# Mutating a minibinder against a Chitinophaga HTH domain-containing protein

The target is an HTH domain-containing protein from Chitinophaga, or possibly one domain of it.

Target sequence: MHAYKVIYHLKKISQSIGRTSTGTPKELAQKLNICERQVHRYIQLLKRLGSPIDYCRKRKSYYYKIKGHFSAEFTPFEEENTH

Starting binder sequence: QLPKLLVSKEAMKEALKNLDNFMKYYQYLKRRRKASKKIIRIAEIIMKKLSKEVDQMIEEFFEELEEEEEEEEEEQ

The two are predicted to dock like this:
Amino acid sequence: MHAYKVIYHLKKISQSIGRTSTGTPKELAQKLNICERQVHRYIQLLKRLGSPIDYCRKRKSYYYKIKGHFSAEFTPFEEENTH
Amino acid sequence: QLPKLLVSKEAMKEALKNLDNFMKYYQYLKRRRKASKKIIRIAEIIMKKLSKEVDQMIEEFFEELEEEEEEEEEEQ
Repeated sequence: MHAYKVIYHLKKISQSIGRTSTGTPKELAQKLNICERQVHRYIQLLKRLGSPIDYCRKRKSYYYKIKGHFSAEFTPFEEENTH
Repeated sequence: QLPKLLVSKEAMKEALKNLDNFMKYYQYLKRRRKASKKIIRIAEIIMKKLSKEVDQMIEEFFEELEEEEEEEEEEQ
């Protein structure tokens, strides 16, 4: 398991969920070049981490039940450190 | 059951955040042409350690998830 790939995929999936544009699980798997089982695992992982995710059949997308996004709080190094 | 879930959830969130932040720092170090090879090597060691911790947590979660799903199938 490559944690770097996991983080990359979680961020990409979360961004698509926030736009309600993931597609079906099969379509999302194709976009990410992973199998559908791995998509399921990533969705379940996002849920474990607290993301309020559901799936809408009419929109053919995962979506957030409460508006928001997955974001590790990021302090970019590019901000000048005053010390 | 609940204490186990709470501890795993919080620990996993923190480990993922730390690894993500450190990967960004590592990329910054690599872009600096003056960055010492020794400092870059130390950063690689730290990144491997953090990645290993995250990998273990994720693998445990996936195993737990698959075991739970297998049990549901056997009930039929």

All structures and outcomes here are computed predictions, and none is backed by experiment.

## The target's N-terminal region and Arg41

What happens when the starting binder, our first template, has isoleucine in place of Leu19, proline in place of Ser51 and aspartate in place of Glu66?

Prediction: The modelled interface deteriorates, so the template stays. Ile19 still meets the target's Tyr4 and Ile7, Pro51 meets the same tyrosine, and Asp66 forms salt bridges with target Arg37 as well as Arg41. Binder Ile58 gains packing against target Ala3 while Asp55 loses it. Strain from a proline inside the binder's second helix is a plausible cause.

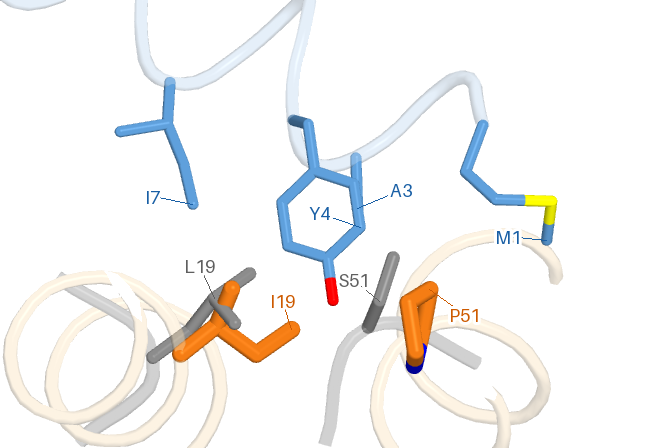
Isoleucine in place of Leu19 and proline in place of Ser51, with old side chains gray, new ones orange, and target residues, including Ala3, Tyr4 and Ile7, blue. In every panel, a dashed line is a polar contact in that particular model; a bond that most other predictions lack is treated as absent in the text.

How does the binder fare with glutamate in place of Ile39, alanine in place of Ser51 and glutamate in place of Asp55?

Prediction: These mutations are predicted to be neutral and are not kept. Glu55 preserves the hydrogen bond to the backbone of target Ala3 and also reaches target Met1 and His2. Ala51 rests on target Tyr4 as serine does, and position 39 has no lasting contact either way.

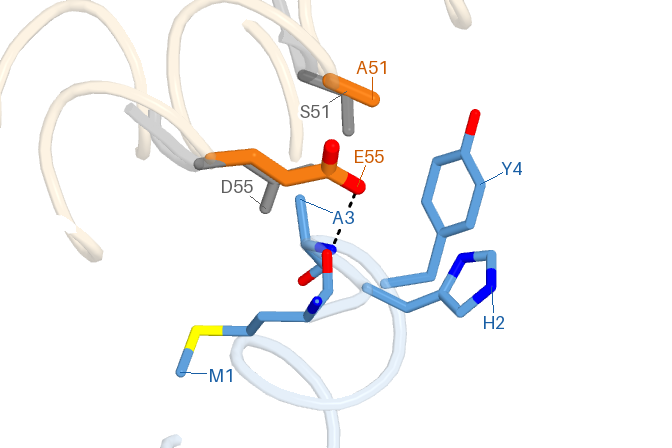
Glutamate in place of Asp55 and alanine in place of Ser51, beside target Met1, His2, Ala3 and Tyr4.

## The hydrophobic surface and neighboring Lys11

What follows from isoleucine in place of Leu16, leucine in place of Met23 and proline in place of Glu66?

Prediction: This mutant is inferior by the score. Ile16 retains the target's Ile7 and Leu49 as partners, but Leu23 keeps target Tyr4 and loses Ile7. The binder shifts, position 66 gives up its salt bridge to target Arg41, and Glu69 no longer hydrogen-bonds to target His40. Proline may also distort the helix.

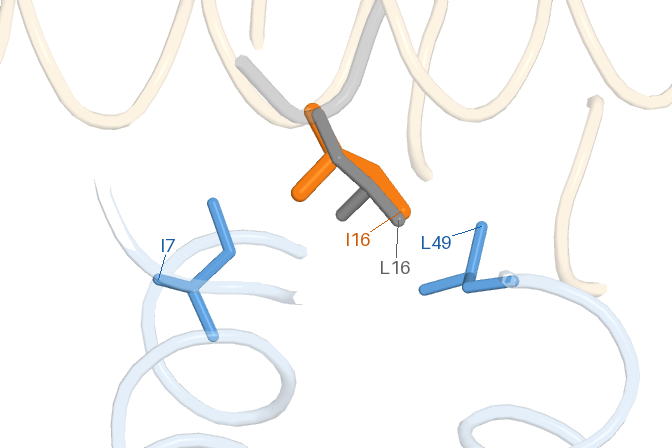
Isoleucine in place of Leu16, with target Ile7 and Leu49.

What is the effect of aspartate in place of Leu16, threonine in place of Phe61 and lysine in place of Leu65?

Prediction: The result is a large predicted loss, and the binder cannot be placed reliably. In the template, these side chains together cover the target's Ile7, Gln44, Leu45, Arg48 and Leu49. Charged or small polar replacements probably suit that largely nonpolar packing poorly.

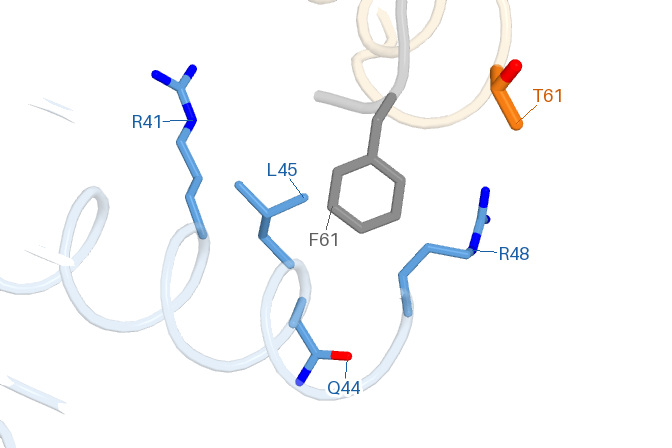
Threonine in place of Phe61, laid onto the template's pose near target Gln44, Leu45 and Arg48.

What about glutamate in place of Leu5, tyrosine in place of Asp20, valine in place of Lys24 and isoleucine in place of Tyr28?

Prediction: The combination is expected to hurt. Tyr20 lies against the target's Ile7 and Pro76 but lacks aspartate's salt bridge to target Lys11. That may outweigh any relief from removing binder Lys24, a like charge near the same lysine. Position 5 still only grazes target Arg48, and position 28 stays out of contact.

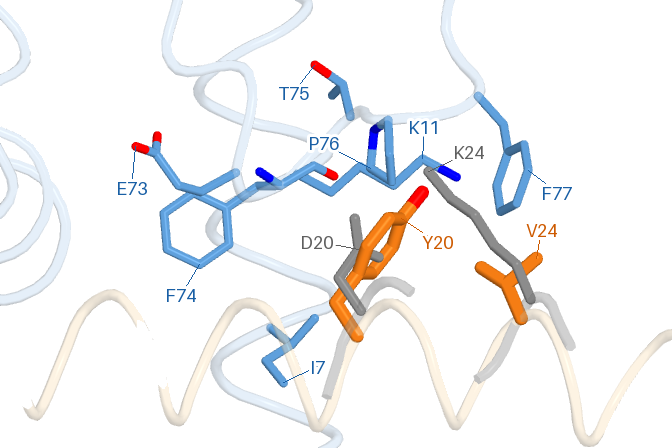
Tyrosine in place of Asp20 and valine in place of Lys24, near target Ile7, Lys11 and Pro76.

How does the interface respond to glutamate in place of Met23, glutamate in place of Asp55 and leucine in place of Phe61?

Prediction: The modelled interface deteriorates sharply, leaving no dependable pose. Glu55 appears in a neutral mutant above, so suspicion falls on the other mutations. One puts a charge where methionine covers target Tyr4 and Ile7, and the other removes the ring lying across target Gln44, Leu45 and Arg48.

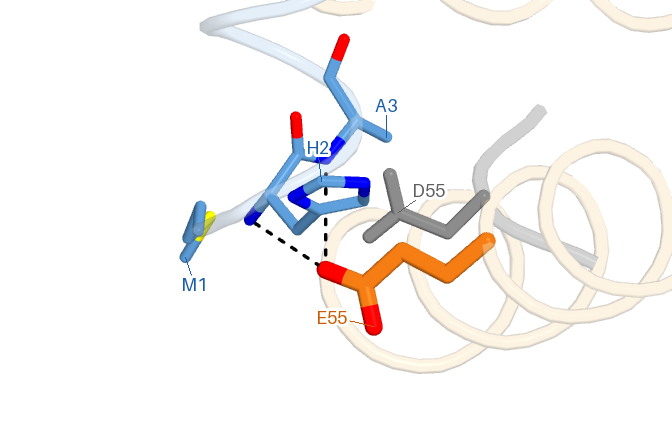
Glutamate in place of Asp55, with target Met1, His2 and Ala3.

What comes of serine in place of Asp20, glycine in place of both Lys24 and Arg33, and glutamate in place of Ile42?

Prediction: The set is predicted to be deleterious. Ser20 merely brushes the target's Ile7, Lys11 and Phe77, and the other new residues make no sustained contact. Losing the salt bridge to target Lys11 again accompanies a setback, although glycine at 24 could also loosen the binder's first helix.

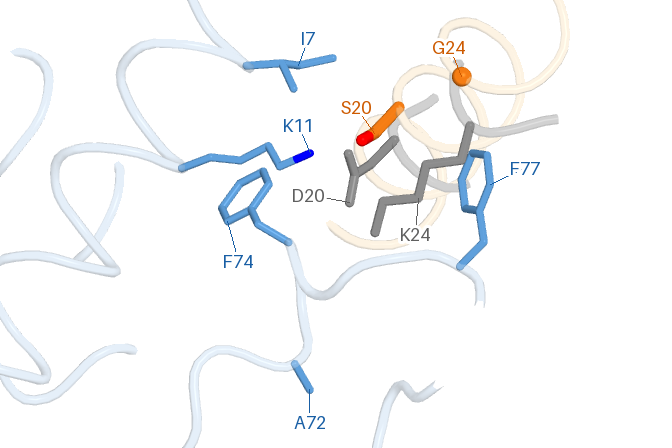
Serine in place of Asp20 and glycine in place of Lys24, near target Ile7, Lys11 and Phe77.

## Contacts along the binder's second helix

What happens with serine in place of both Lys17 and Lys24, and glycine in place of both Ser51 and Glu59?

Prediction: The mutant is about level by the score and is not adopted. Gly51 trades packing against target Tyr4 for a faint touch on Ala3. Ser17 drops a marginal contact with target Ala72, Ser24 removes the like charge near target Lys11, and position 59 remains free. Small effects may cancel here.

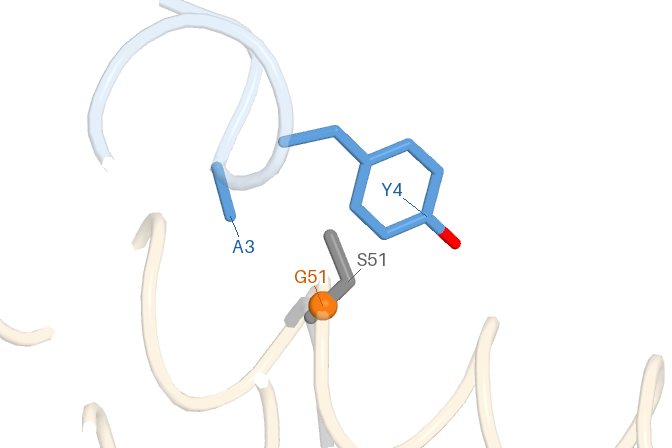
Glycine in place of Ser51, beside target Ala3 and Tyr4.

How does the binder do with glutamine in place of Met23, tyrosine in place of Asp55 and serine in place of Phe62?

Prediction: These mutations are expected to hurt badly, and no trustworthy pose emerges. In the template, Met23 covers target Tyr4 and Ile7, Asp55 hydrogen-bonds to target Ala3, and Phe62 lies on target Arg41 and Leu45. With all three altered, none can be singled out.

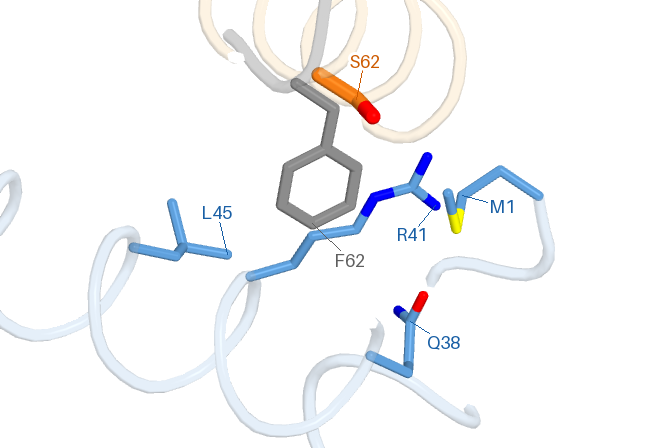
Serine in place of Phe62, laid onto the template's pose near target Arg41 and Leu45.

What results from lysine in place of Arg31, glycine in place of Glu59 and aspartate in place of Glu66?

Prediction: Little change is expected, and the template stands. Positions 31 and 59 do not engage the target, while Asp66 keeps the salt bridge to target Arg41 and adds one to Arg37. Either acid seems to suit this basic patch, which suggests that the first mutant's loss comes from its other mutations.

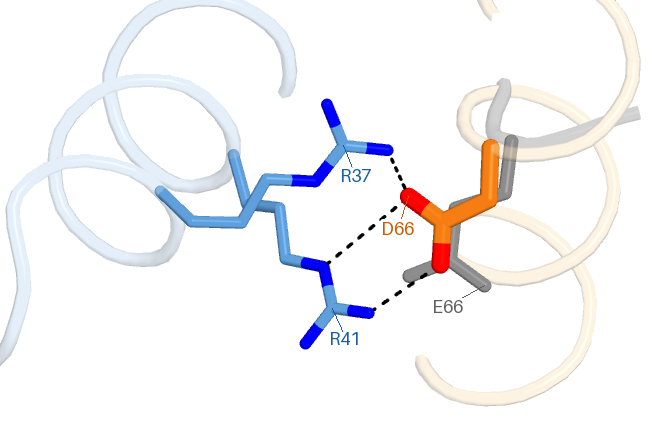
Aspartate in place of Glu66, with target Arg37 and Arg41.

What about alanine in place of Leu5, isoleucine in place of Leu19, glutamine in place of Arg31 and tyrosine in place of Phe62?

Prediction: This is a predicted loss. Tyr62 stays on target Arg41 and hydrogen-bonds to Gln38, but leaves Leu45. Ile19 loses target Tyr4 and only skims Ala3 and Ile7. Contacts at positions 5 and 31 are unchanged. Binder Glu64 gains a salt bridge to target Arg48, yet the polar additions apparently fail to repay the lost packing.

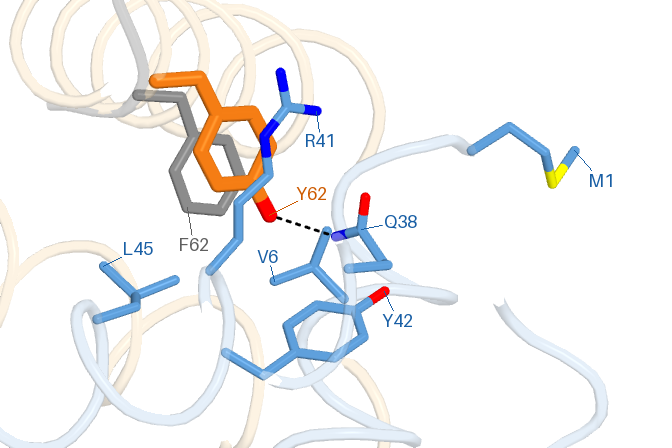
Tyrosine in place of Phe62, among target Gln38, Arg41, Tyr42 and Leu45.

What is the effect of alanine in place of Tyr28, valine in place of Phe62 and aspartate in place of Glu69?

Prediction: The mutant is inferior by the score. Val62 touches target Gln44 and Leu45 instead of Arg41 and Leu45, Asp69 loses target His40, and Ala28 remains out of contact. The shorter side chains may explain a shift of the binder, in which Leu16 moves from target Leu49 to Phe77 and Asp55 loses its hydrogen bond to target Ala3.

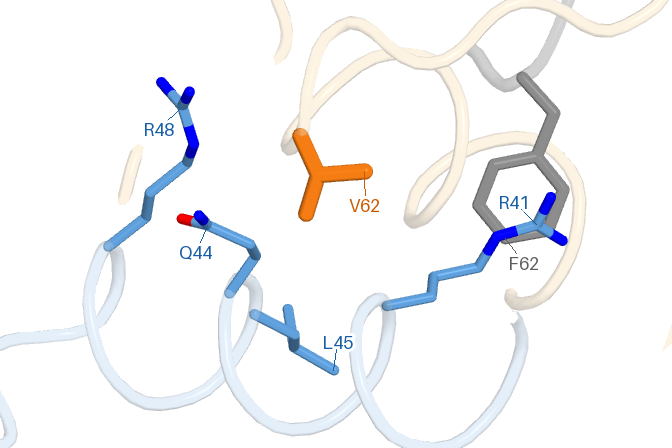
Valine in place of Phe62 near target Arg41, Gln44 and Leu45, with the template laid onto the mutant's pose.

What follows from methionine in place of Asp20, histidine in place of Phe61 and glycine in place of Glu66?

Prediction: The mutations are predicted to be strongly deleterious, and the binder's placement becomes uncertain. The acids that pair with target Lys11 and Arg41 are both gone, and a more polar ring replaces the phenylalanine on target Leu45. Any of these could contribute.

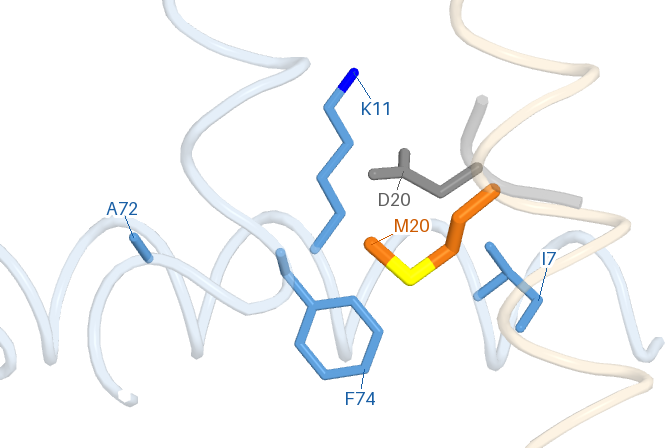
Methionine in place of Asp20, near target Ile7 and Lys11.

## Around the target's Tyr4, Val6 and Leu49

How does the binder fare with glycine in place of Arg33, arginine in place of Glu44, alanine in place of Ser51 and arginine in place of Lys52?

Prediction: The modelled interface improves, and this mutant becomes the template. Of the four positions, only 51 holds a contact, meeting target Tyr4 before and after, so the contacts do not explain the gain. Alanine favors helices, but Ala51 also occurs in a neutral mutant and cannot take the credit alone.

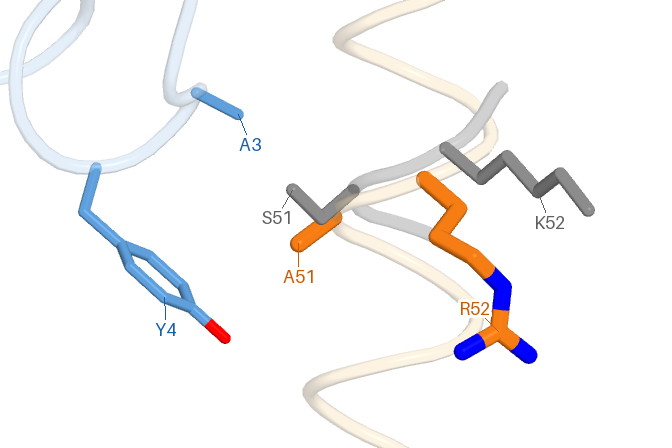
Alanine in place of Ser51 and arginine in place of Lys52, with target Ala3 and Tyr4.

What happens to this template with tryptophan in place of Met12, valine in place of Ile58, leucine in place of Glu59 and aspartate in place of Phe62?

Prediction: A large predicted loss follows. Asp62 forms a salt bridge with target Arg41 but abandons Leu45, and binder Glu69 loses its hydrogen bond to target His40. Trp12 retains target Leu45 and Leu49, Val58 retains target Val6, and Leu59 has no regular partner. Losing the ring at 62 is the likeliest cause, despite another new salt bridge from binder Glu64 to target Arg48.

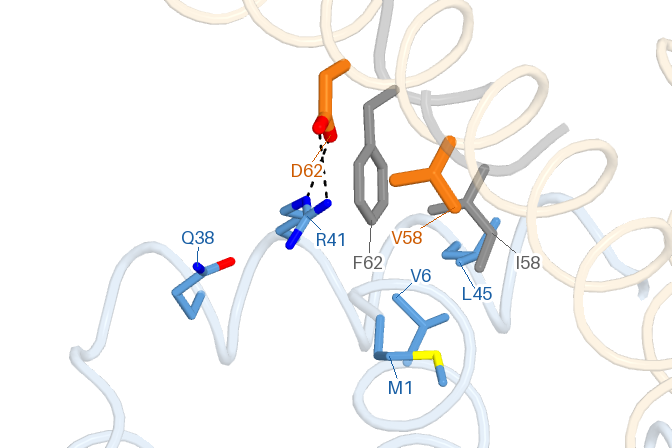
Aspartate in place of Phe62 and valine in place of Ile58, near target Val6, Arg41 and Leu45.

What comes of leucine in place of Met12, arginine in place of Lys13 and valine in place of Ile58?

Prediction: Together they are predicted to be beneficial, and all three enter the template. Where lysine leans on target Leu49, Arg13 hydrogen-bonds to its backbone. Leu12 keeps target Leu49 but releases Leu45, which Val58 now touches along with Val6. Binder Leu19 also gains target Ala3. The new bond and the repacking may both help.

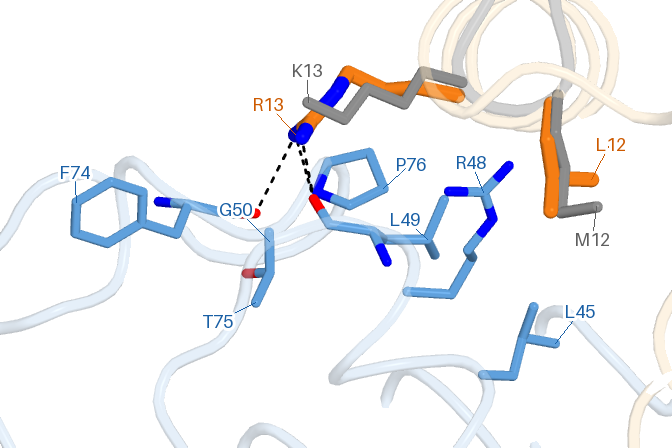
Arginine in place of Lys13 and leucine in place of Met12, near target Leu45, Arg48 and Leu49.

How does the interface respond to tryptophan in place of Lys9 and tyrosine in place of both Leu12 and Leu19?

Prediction: This mutant is far inferior by the score and is set aside. Trp9 settles against target Arg48 and Leu49, which lysine only brushes, and Tyr19 keeps leucine's partners, but Tyr12 loses target Leu49. Hydrogen bonds from binder Val7 to target Arg48 and from binder Arg13 to target Leu49 disappear, as does Ala51's contact with target Tyr4. The bulky rings may prevent a close fit.

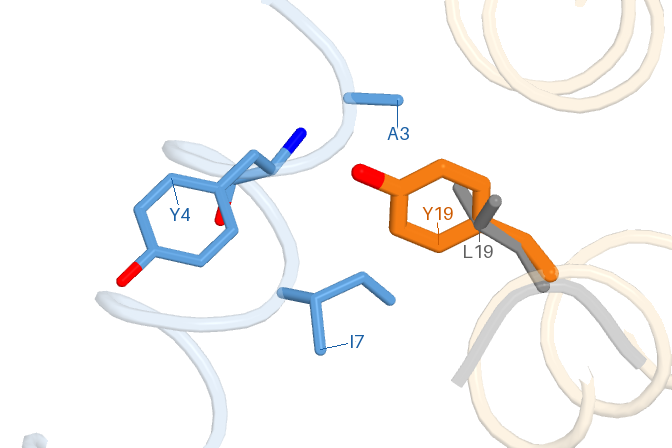
Tyrosine in place of Leu19, with target Ala3, Tyr4 and Ile7.

## The whole interface

The best design by prediction carries Gly33, Arg44, Ala51 and Arg52 from one mutant, and Leu12, Arg13 and Val58 from another.

Final binder sequence: QLPKLLVSKEALREALKNLDNFMKYYQYLKRRGKASKKIIRIARIIMKKLAREVDQMVEEFFEELEEEEEEEEEEQ

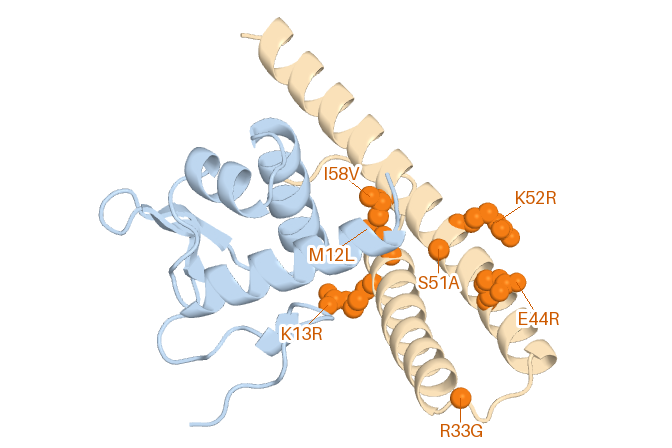
The final complex, with the target pale blue, the binder pale orange and side chains that differ from the start as orange spheres.

Because mutations come in groups, preferences at single positions are inferences. The predictions favor a nonpolar binder face: Leu12 and Leu16 on target Leu49, Leu19 and Met23 around target Tyr4, and Val58 on target Val6 and Leu45. They especially favor phenylalanines at 61 and 62 over target Leu45, since every mutant that replaces either fares worse.

Around this core, they favor acids at binder positions 20 and 66 for target Lys11 and Arg41, an acid at 55 for the backbone of target Ala3, and Glu69 for target His40. Arg13, bonded to the backbone of target Leu49, and a small residue at 51 also fit. They disfavor proline within the helices, polar or charged replacements in the core, and the combined bulk of aromatic rings at 9, 12 and 19. In these models, extra salt bridges do not make up for lost hydrophobic packing.